# Side-chain edits in a minibinder against an SRPBCC family protein

A tryptophan on a helix is the landmark of this site on the target, an SRPBCC family protein. Nonpolar residues and an arginine share its helix, and neighboring strands and loops complete the surface.

Target sequence: MKRTMQVSDSVVINVDAETIWTQLADPAQMPRWSPENTGATTPASGRPLQVGEAFEGTNRRGRARWTTRCVVTASEPARRFAFDVGKIGVRRPILPGKIATWAYDLERVDGGTRVTETWTDGRSTWPDWLAAAFDRAVTGGQLFAEFQRKNIRRTLTTMRAEFDRDS

Starting 68-residue minibinder: QNRQGIRKFEEGFRRFVKNRDKYSPRQRREFLEFLAQIVRFVIAKAENDENRRALVQLLREVQEELRR

Structure prediction before any mutation:
Amino acid sequence: MKRTMQVSDSVVINVDAETIWTQLADPAQMPRWSPENTGATTPASGRPLQVGEAFEGTNRRGRARWTTRCVVTASEPARRFAFDVGKIGVRRPILPGKIATWAYDLERVDGGTRVTETWTDGRSTWPDWLAAAFDRAVTGGQLFAEFQRKNIRRTLTTMRAEFDRDS
Amino acid sequence: QNRQGIRKFEEGFRRFVKNRDKYSPRQRREFLEFLAQIVRFVIAKAENDENRRALVQLLREVQEELRR
Repeated sequence: MKRTMQVSDSVVINVDAETIWTQLADPAQMPRWSPENTGATTPASGRPLQVGEAFEGTNRRGRARWTTRCVVTASEPARRFAFDVGKIGVRRPILPGKIATWAYDLERVDGGTRVTETWTDGRSTWPDWLAAAFDRAVTGGQLFAEFQRKNIRRTLTTMRAEFDRDS
Repeated sequence: QNRQGIRKFEEGFRRFVKNRDKYSPRQRREFLEFLAQIVRFVIAKAENDENRRALVQLLREVQEELRR
């Protein structure tokens, strides 16, 4: 099997971990740095979400639009925010089961905060050919790991620029 | 959208049908129902009419196989 199941990357941002975390843990802020997310419907805006809270993301890539239903699995101030992507749909979720996990880990370092973003494939029960076909069909020819590696780098670069400017 | 991904769906489906006797009736039904759901999702995201038509045709074939 050649399908990579997890990718991550990191950046150092010259801002304290608490400031970064309180915005990362609020999914309504995601459009500020995500190349695809256009917004989120959350149970409460303007604050970090807690473990067990759900949110729905709206996303766009070119002409393609889709929605995600996510559940927070970790929310640790200044340290970690994570969620499962449990369903994906266009107008409503139609694919059952966990699709992916996203996690942000923060570590205080000299020069600020190291932010690590990790994508993990949640489709361990899918045959590899099915996952590959799905990925290539929805990404324009790439497997998700390669696709998300590029997205992670873009997200982290934008996040650094956004927070460094504000500091 | 990407024709390479659509061709992979078609190839995978044909391989499954060629080997259908290796699966129980329950296994065949469960897999084909799951595949149909996935193809429906990809149809909703299709970028152009050519890709959509190819995927709709694939969905029909999956549904026909479900009835065997």

All structures and binding effects here were predicted by computation, with no experimental measurements behind them.

The binder's first helix lay against the target helix bearing that tryptophan, Trp129, while its second helix reached from Trp129 across to the target's strands. Each variant made one edit to the parent sequence, meaning the best design up to that point.

1. G12Y made predicted binding much weaker. Gly12, in the binder's first helix, had only grazed target Trp129, and with tyrosine there the binder could not be placed reliably. Glycine has no side chain, so it may have allowed a close approach that a ring obstructed.

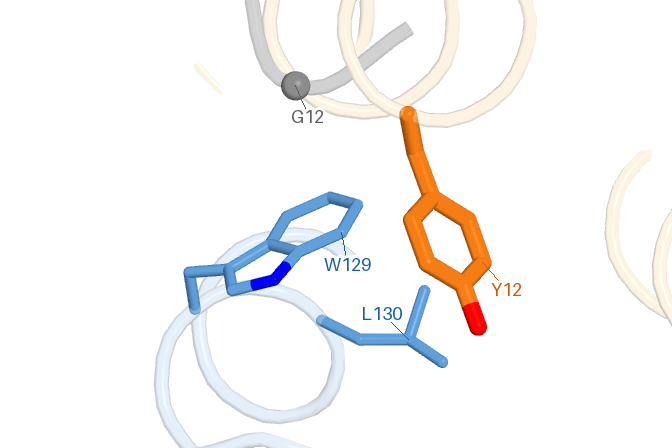
G12Y beside target Trp129 and Leu130, with the old side chain in gray, the new one in orange and target residues in blue. Throughout, dashed lines are the polar contacts of just the one model drawn; only those that persist from model to model count as bonds in the text.

2. K8E was predicted to benefit binding relative to the parent sequence. Both side chains at this first-helix position rested against target Ala133, but glutamate added a salt bridge to target Arg136. Replacing a like charge with an opposite one near the arginine probably explained the gain. Binder Phe31 also picked up target Pro127. K8E was carried forward.

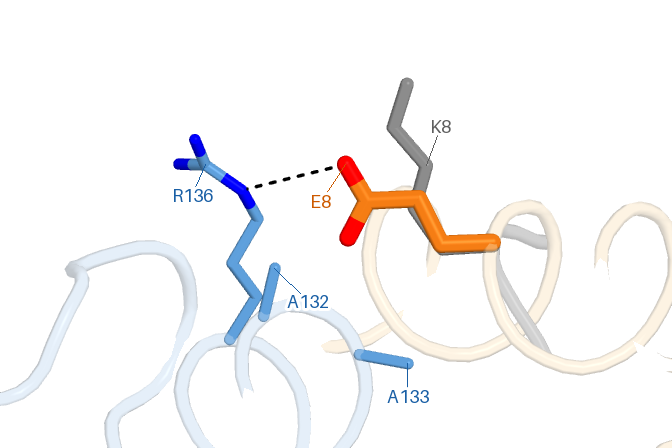
K8E with target Ala132, Ala133 and Arg136.

3. Judged against the parent sequence, F31Y greatly diminished predicted binding. Phe31, in the binder's second helix, had touched target Pro127 and Trp129, whereas tyrosine kept only Trp129. Its added hydroxyl may have been costly to accommodate among nonpolar neighbors, and phenylalanine stayed.

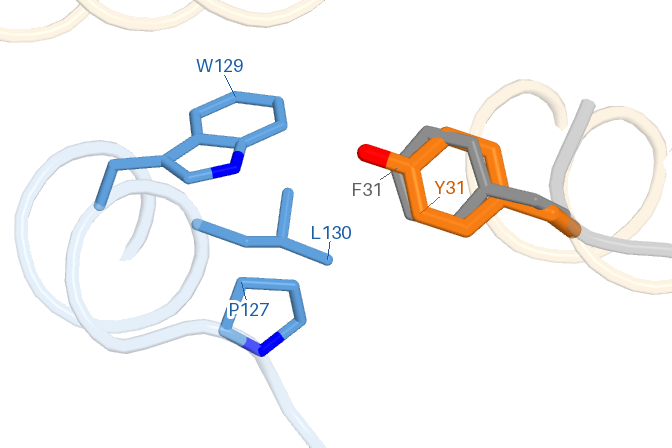
F31Y with target Pro127, Trp129 and Leu130.

4. Swapped into the parent sequence, L35F severely impaired modelled binding. The second-helix leucine had skimmed target Trp129 and Leu130. Phenylalanine pressed against both, while binder Phe31 lost target Pro127. More contact need not mean a better fit, and the rigid ring may have crowded this patch.

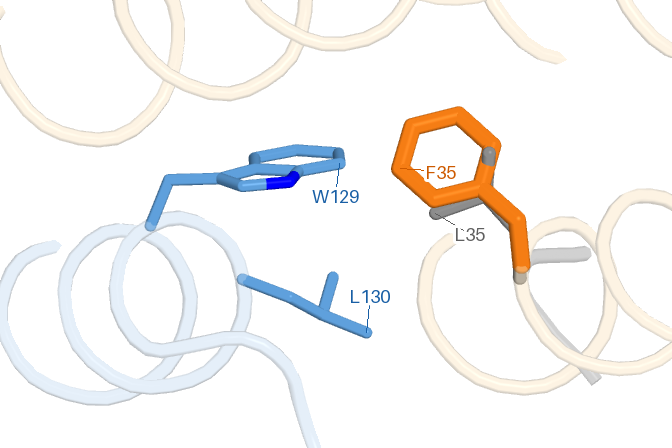
L35F beside target Trp129 and Leu130.

5. Predicted affinity for the G12I variant fell sharply. Where the binder's glycine had sat lightly against target Trp129, isoleucine left no dependable model of the complex. An aliphatic side chain had now fared like an aromatic one, suggesting that space was the problem.

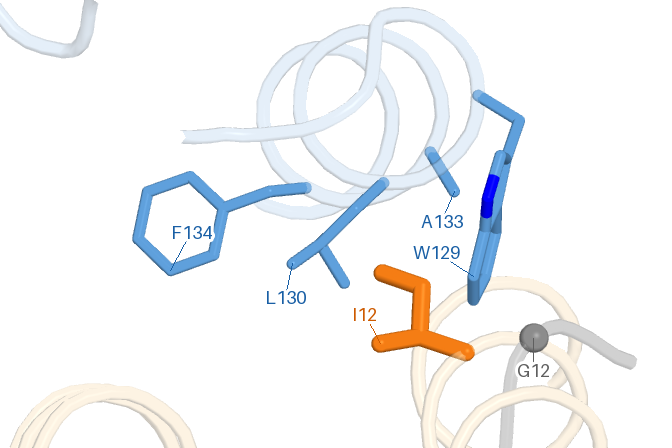
G12I with target Trp129, Leu130, Ala133 and Phe134.

6. I'd call F41Q a heavy loss for predicted binding. Phe41, in the binder's second helix, had nestled among target Trp66, Ile88, Gly89 and Phe134, linking the strands to the helix. With glutamine, the binder's placement became uncertain. A flexible, polar amide was presumably a poor substitute for a ring in this hydrophobic setting.

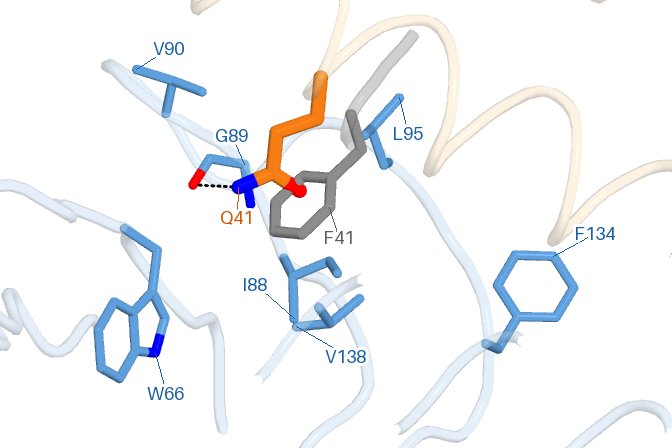
F41Q among target residues including Trp66, Ile88, Gly89 and Phe134.

7. F31L made computed binding far weaker. Leucine kept target Pro127 but lost Trp129. Elsewhere, binder Asn2 gained a hydrogen bond to the backbone of target Gly140, and binder Lys45 reached target Val90, without offsetting the loss. Taken with F31Y, this suggested that position 31 suited an aromatic ring with no polar tip.

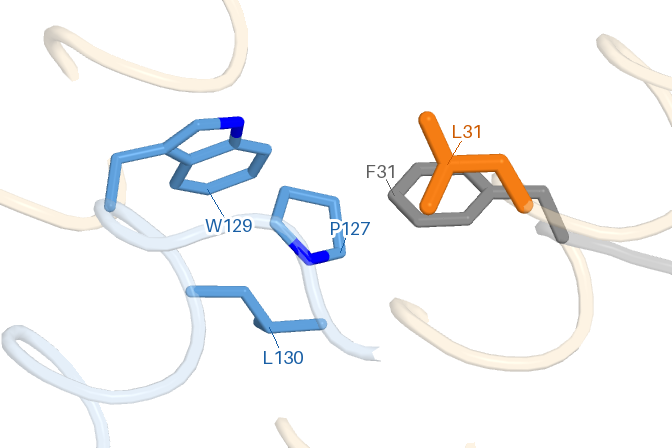
F31L with target Pro127, Trp129 and Leu130.

8. F9E was predicted to be highly detrimental to binding relative to the parent sequence. Phe9, in the binder's first helix, had covered target Leu130, Ala133 and Phe134. Glutamate touched only Ala133, and the binder sat differently on the target. The cost of burying a charge against a nonpolar patch could explain that shift.

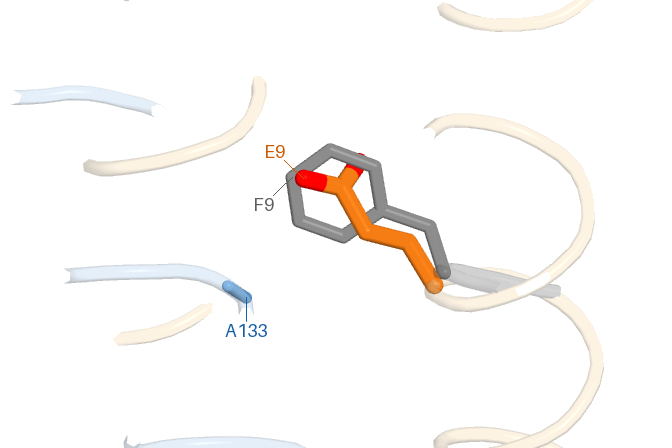
F9E near target Ala133, with the old binder laid onto the new pose.

9. Judged against the parent sequence, F13S conferred much poorer predicted binding. Phe13, in the binder's first helix, had made only glancing contact with target Trp129, yet serine yielded no trustworthy complex. So slight a contact did not explain the result. The ring may have supported the binder's own fold.

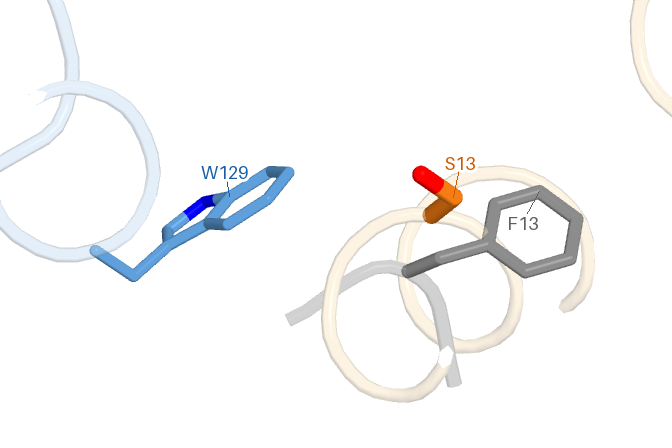
F13S beside target Trp129.

10. Introduced into the parent sequence, Q1Y badly impaired predicted binding. Gln1, in the loop at the binder's N terminus, had formed a backbone-to-backbone hydrogen bond with target Gly140. The tyrosine variant could not be positioned with confidence. Tyrosine offers the same backbone groups, so the contacts left the cause unclear.

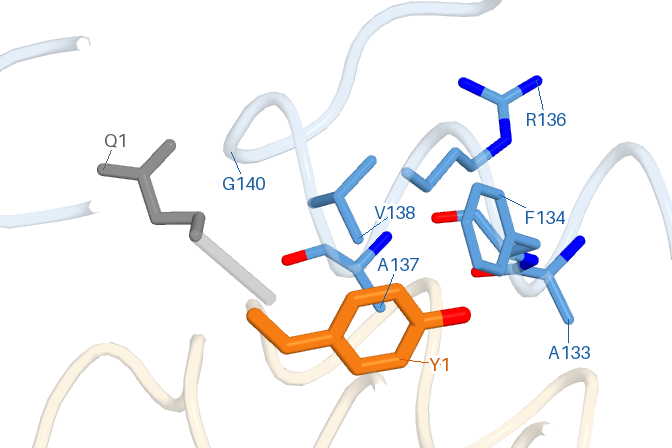
Q1Y near target Arg136, Ala137 and Gly140, with the variant laid onto the earlier design's pose.

11. Predicted affinity for the N2Q variant went up. At the start of the binder's first helix, asparagine and glutamine each touched target Ala137 and hydrogen-bonded to its backbone, so the contacts did not account for the gain. Glutamine's longer reach or greater helix propensity may have helped. N2Q joined K8E in the parent sequence.

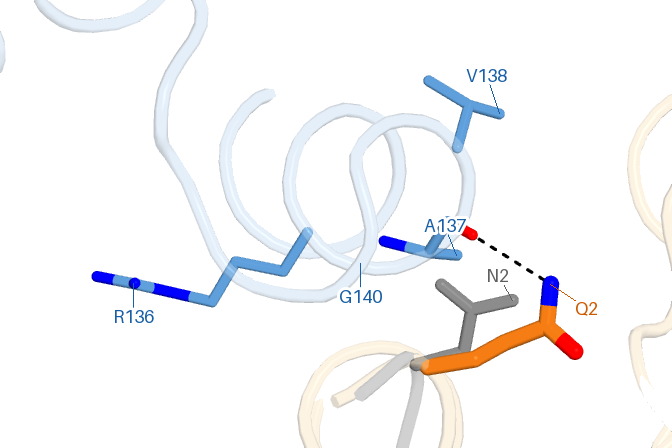
N2Q with target Arg136, Ala137, Val138 and Gly140.

12. I'd call Q37G about neutral for predicted binding. Gln37, in the binder's second helix, had brushed target Leu95 and Pro96, and glycine brushed only Leu95. Binder Phe41 gained target Trp66 and binder Lys45 gained target Ala64 and Trp66, while binder Phe31 lost target Pro127. The glutamine side chain apparently contributed little, but with no clear gain from the edit, it stayed.

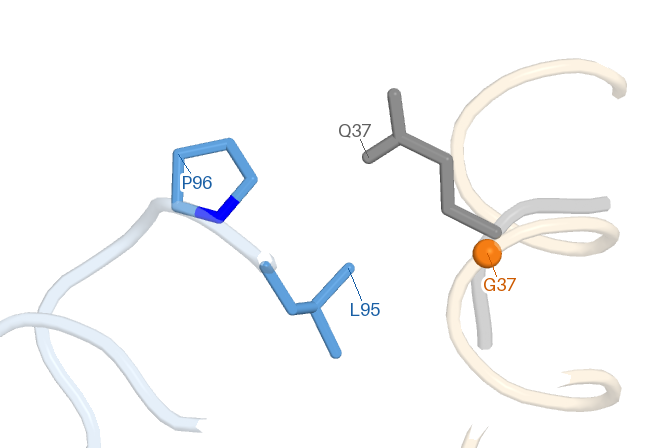
Q37G beside target Leu95 and Pro96.

13. K45F made predicted binding much stronger. Lys45, in the binder's second helix, had touched target Val138 and hydrogen-bonded to the backbone of target Arg65. Phenylalanine gave up that bond and settled against target Ala64, Trp66 and Val138. Binder Gln37, Phe41 and Val42 also gained contact with target Leu95, Trp66 and Val138, respectively. The ring probably filled a hydrophobic patch and seated the helix more snugly. K45F was carried forward.

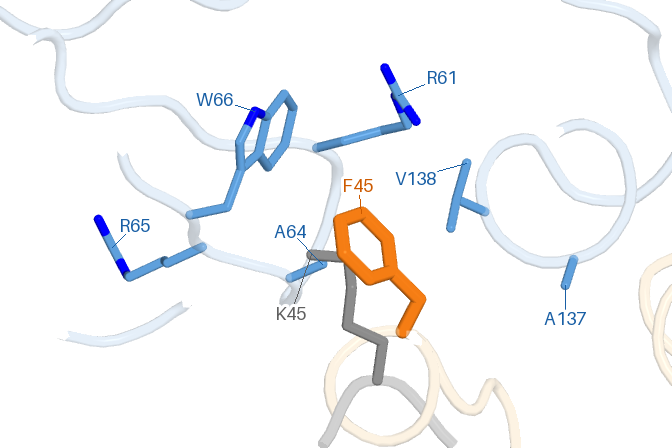
K45F among target residues including Ala64, Arg65, Trp66 and Val138.

14. Relative to the new parent sequence, G12L was predicted to be very harmful to binding. Leucine leaned on target Trp129 and Leu130, where glycine had hardly reached Trp129, but binder Phe31 lost its own contact with that tryptophan. The added bulk seemed to disrupt a better arrangement.

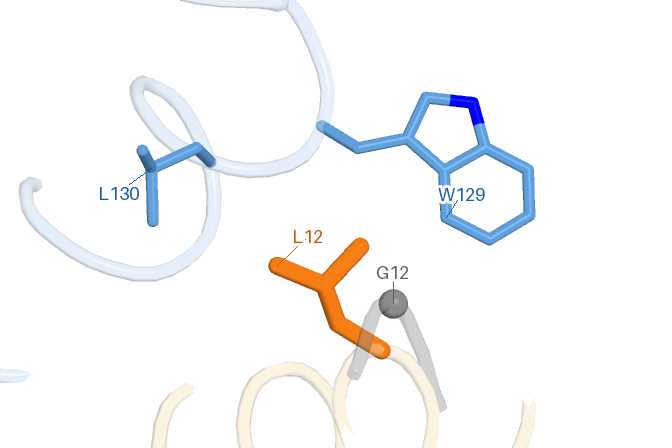
G12L with target Trp129 and Leu130.

15. Judged against the parent sequence, G12W sharply diminished computed binding. The binder's new tryptophan made fuller contact with target Trp129 than glycine had, so the contacts alone did not explain the loss. Together with tyrosine, isoleucine and leucine, it pointed to a shortage of room at position 12, where glycine remained.

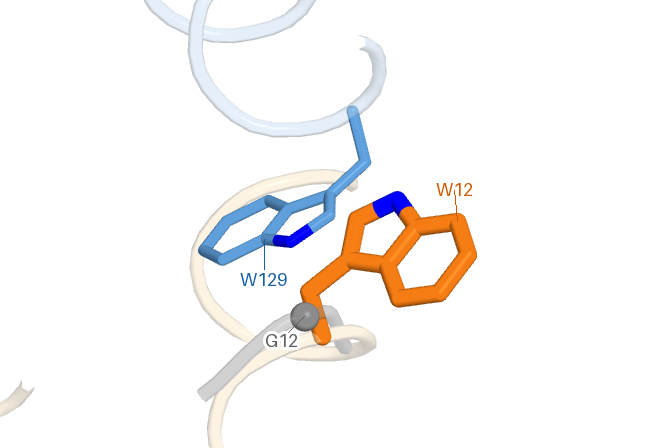
G12W beside target Trp129.

16. Swapped into the parent sequence, F45I impaired predicted binding. Isoleucine retained target Ala64 and Val138 but missed Trp66. Binder Gln37 and Ile38 also lost target Leu95, and binder Val42 lost target Val138. Hydrophobicity alone seemed insufficient without the reach and flat face of phenylalanine, which was kept.

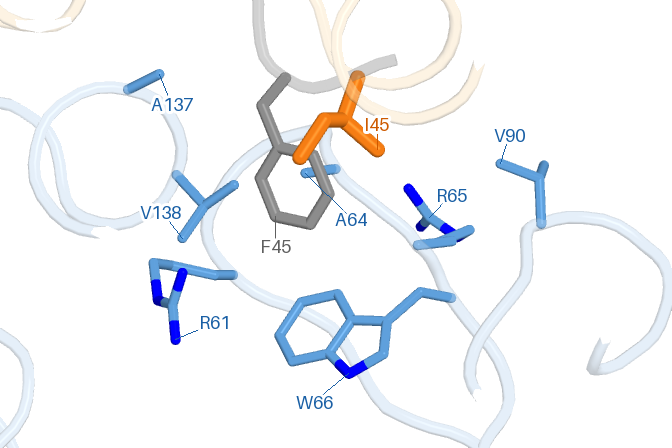
F45I among target residues including Ala64, Trp66, Val90 and Val138.

17. Predicted affinity for the F9L variant stayed about the same. Leucine held on to target Ala133 but lost Leu130 and Phe134. Glutamate had kept the same contact in an earlier parent sequence and fared far worse, so nonpolar character probably mattered more here than the ring itself. The binder retained Phe9.

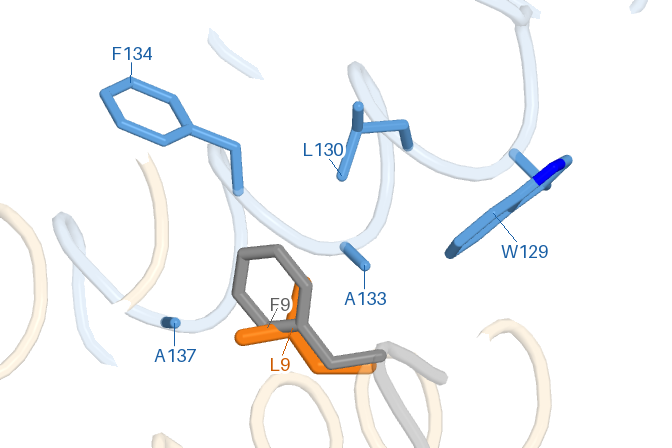
F9L among target residues including Leu130, Ala133 and Phe134.

The best design was variant 13, which combined N2Q, K8E and K45F. Its predicted binding was far better than that of the start, and its interface was modelled with confidence.

Final sequence: QQRQGIREFEEGFRRFVKNRDKYSPRQRREFLEFLAQIVRFVIAFAENDENRRALVQLLREVQEELRR

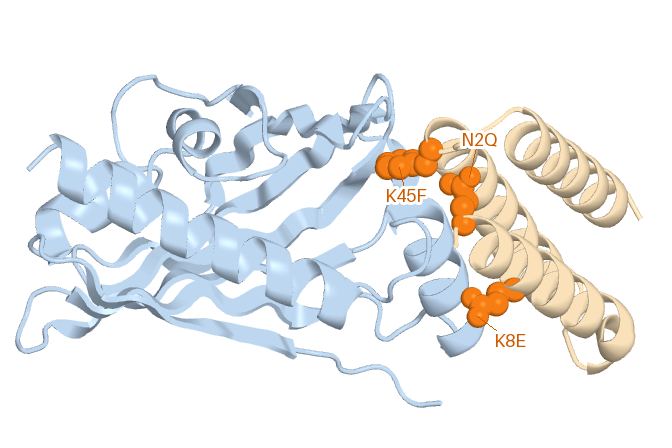
The whole final complex, with the target in pale blue, the binder in pale orange and the side chains that differ from the start as orange spheres.

Against this target, the predictions favor a broad hydrophobic face with polar contacts at its edge. On the binder's second helix, they favor phenylalanine at position 31 against target Trp129, at 41 between the target's strands and Phe134, and at 45 against target Ala64, Trp66 and Val138. Binder Phe34, Ile38, Val42 and Ala44 completed that face but were never varied. On the first helix, they favor phenylalanine or leucine at position 9, glutamate at 8 to pair with target Arg136, and glutamine at 2 beside target Ala137.

The predictions also favor keeping binder Gln1, Gly12, Phe13 and Leu35, however modest their contacts looked. They argue against bulk at position 12, phenylalanine at 35, tyrosine or leucine at 31, a negative charge at 9 and a polar amide at 41.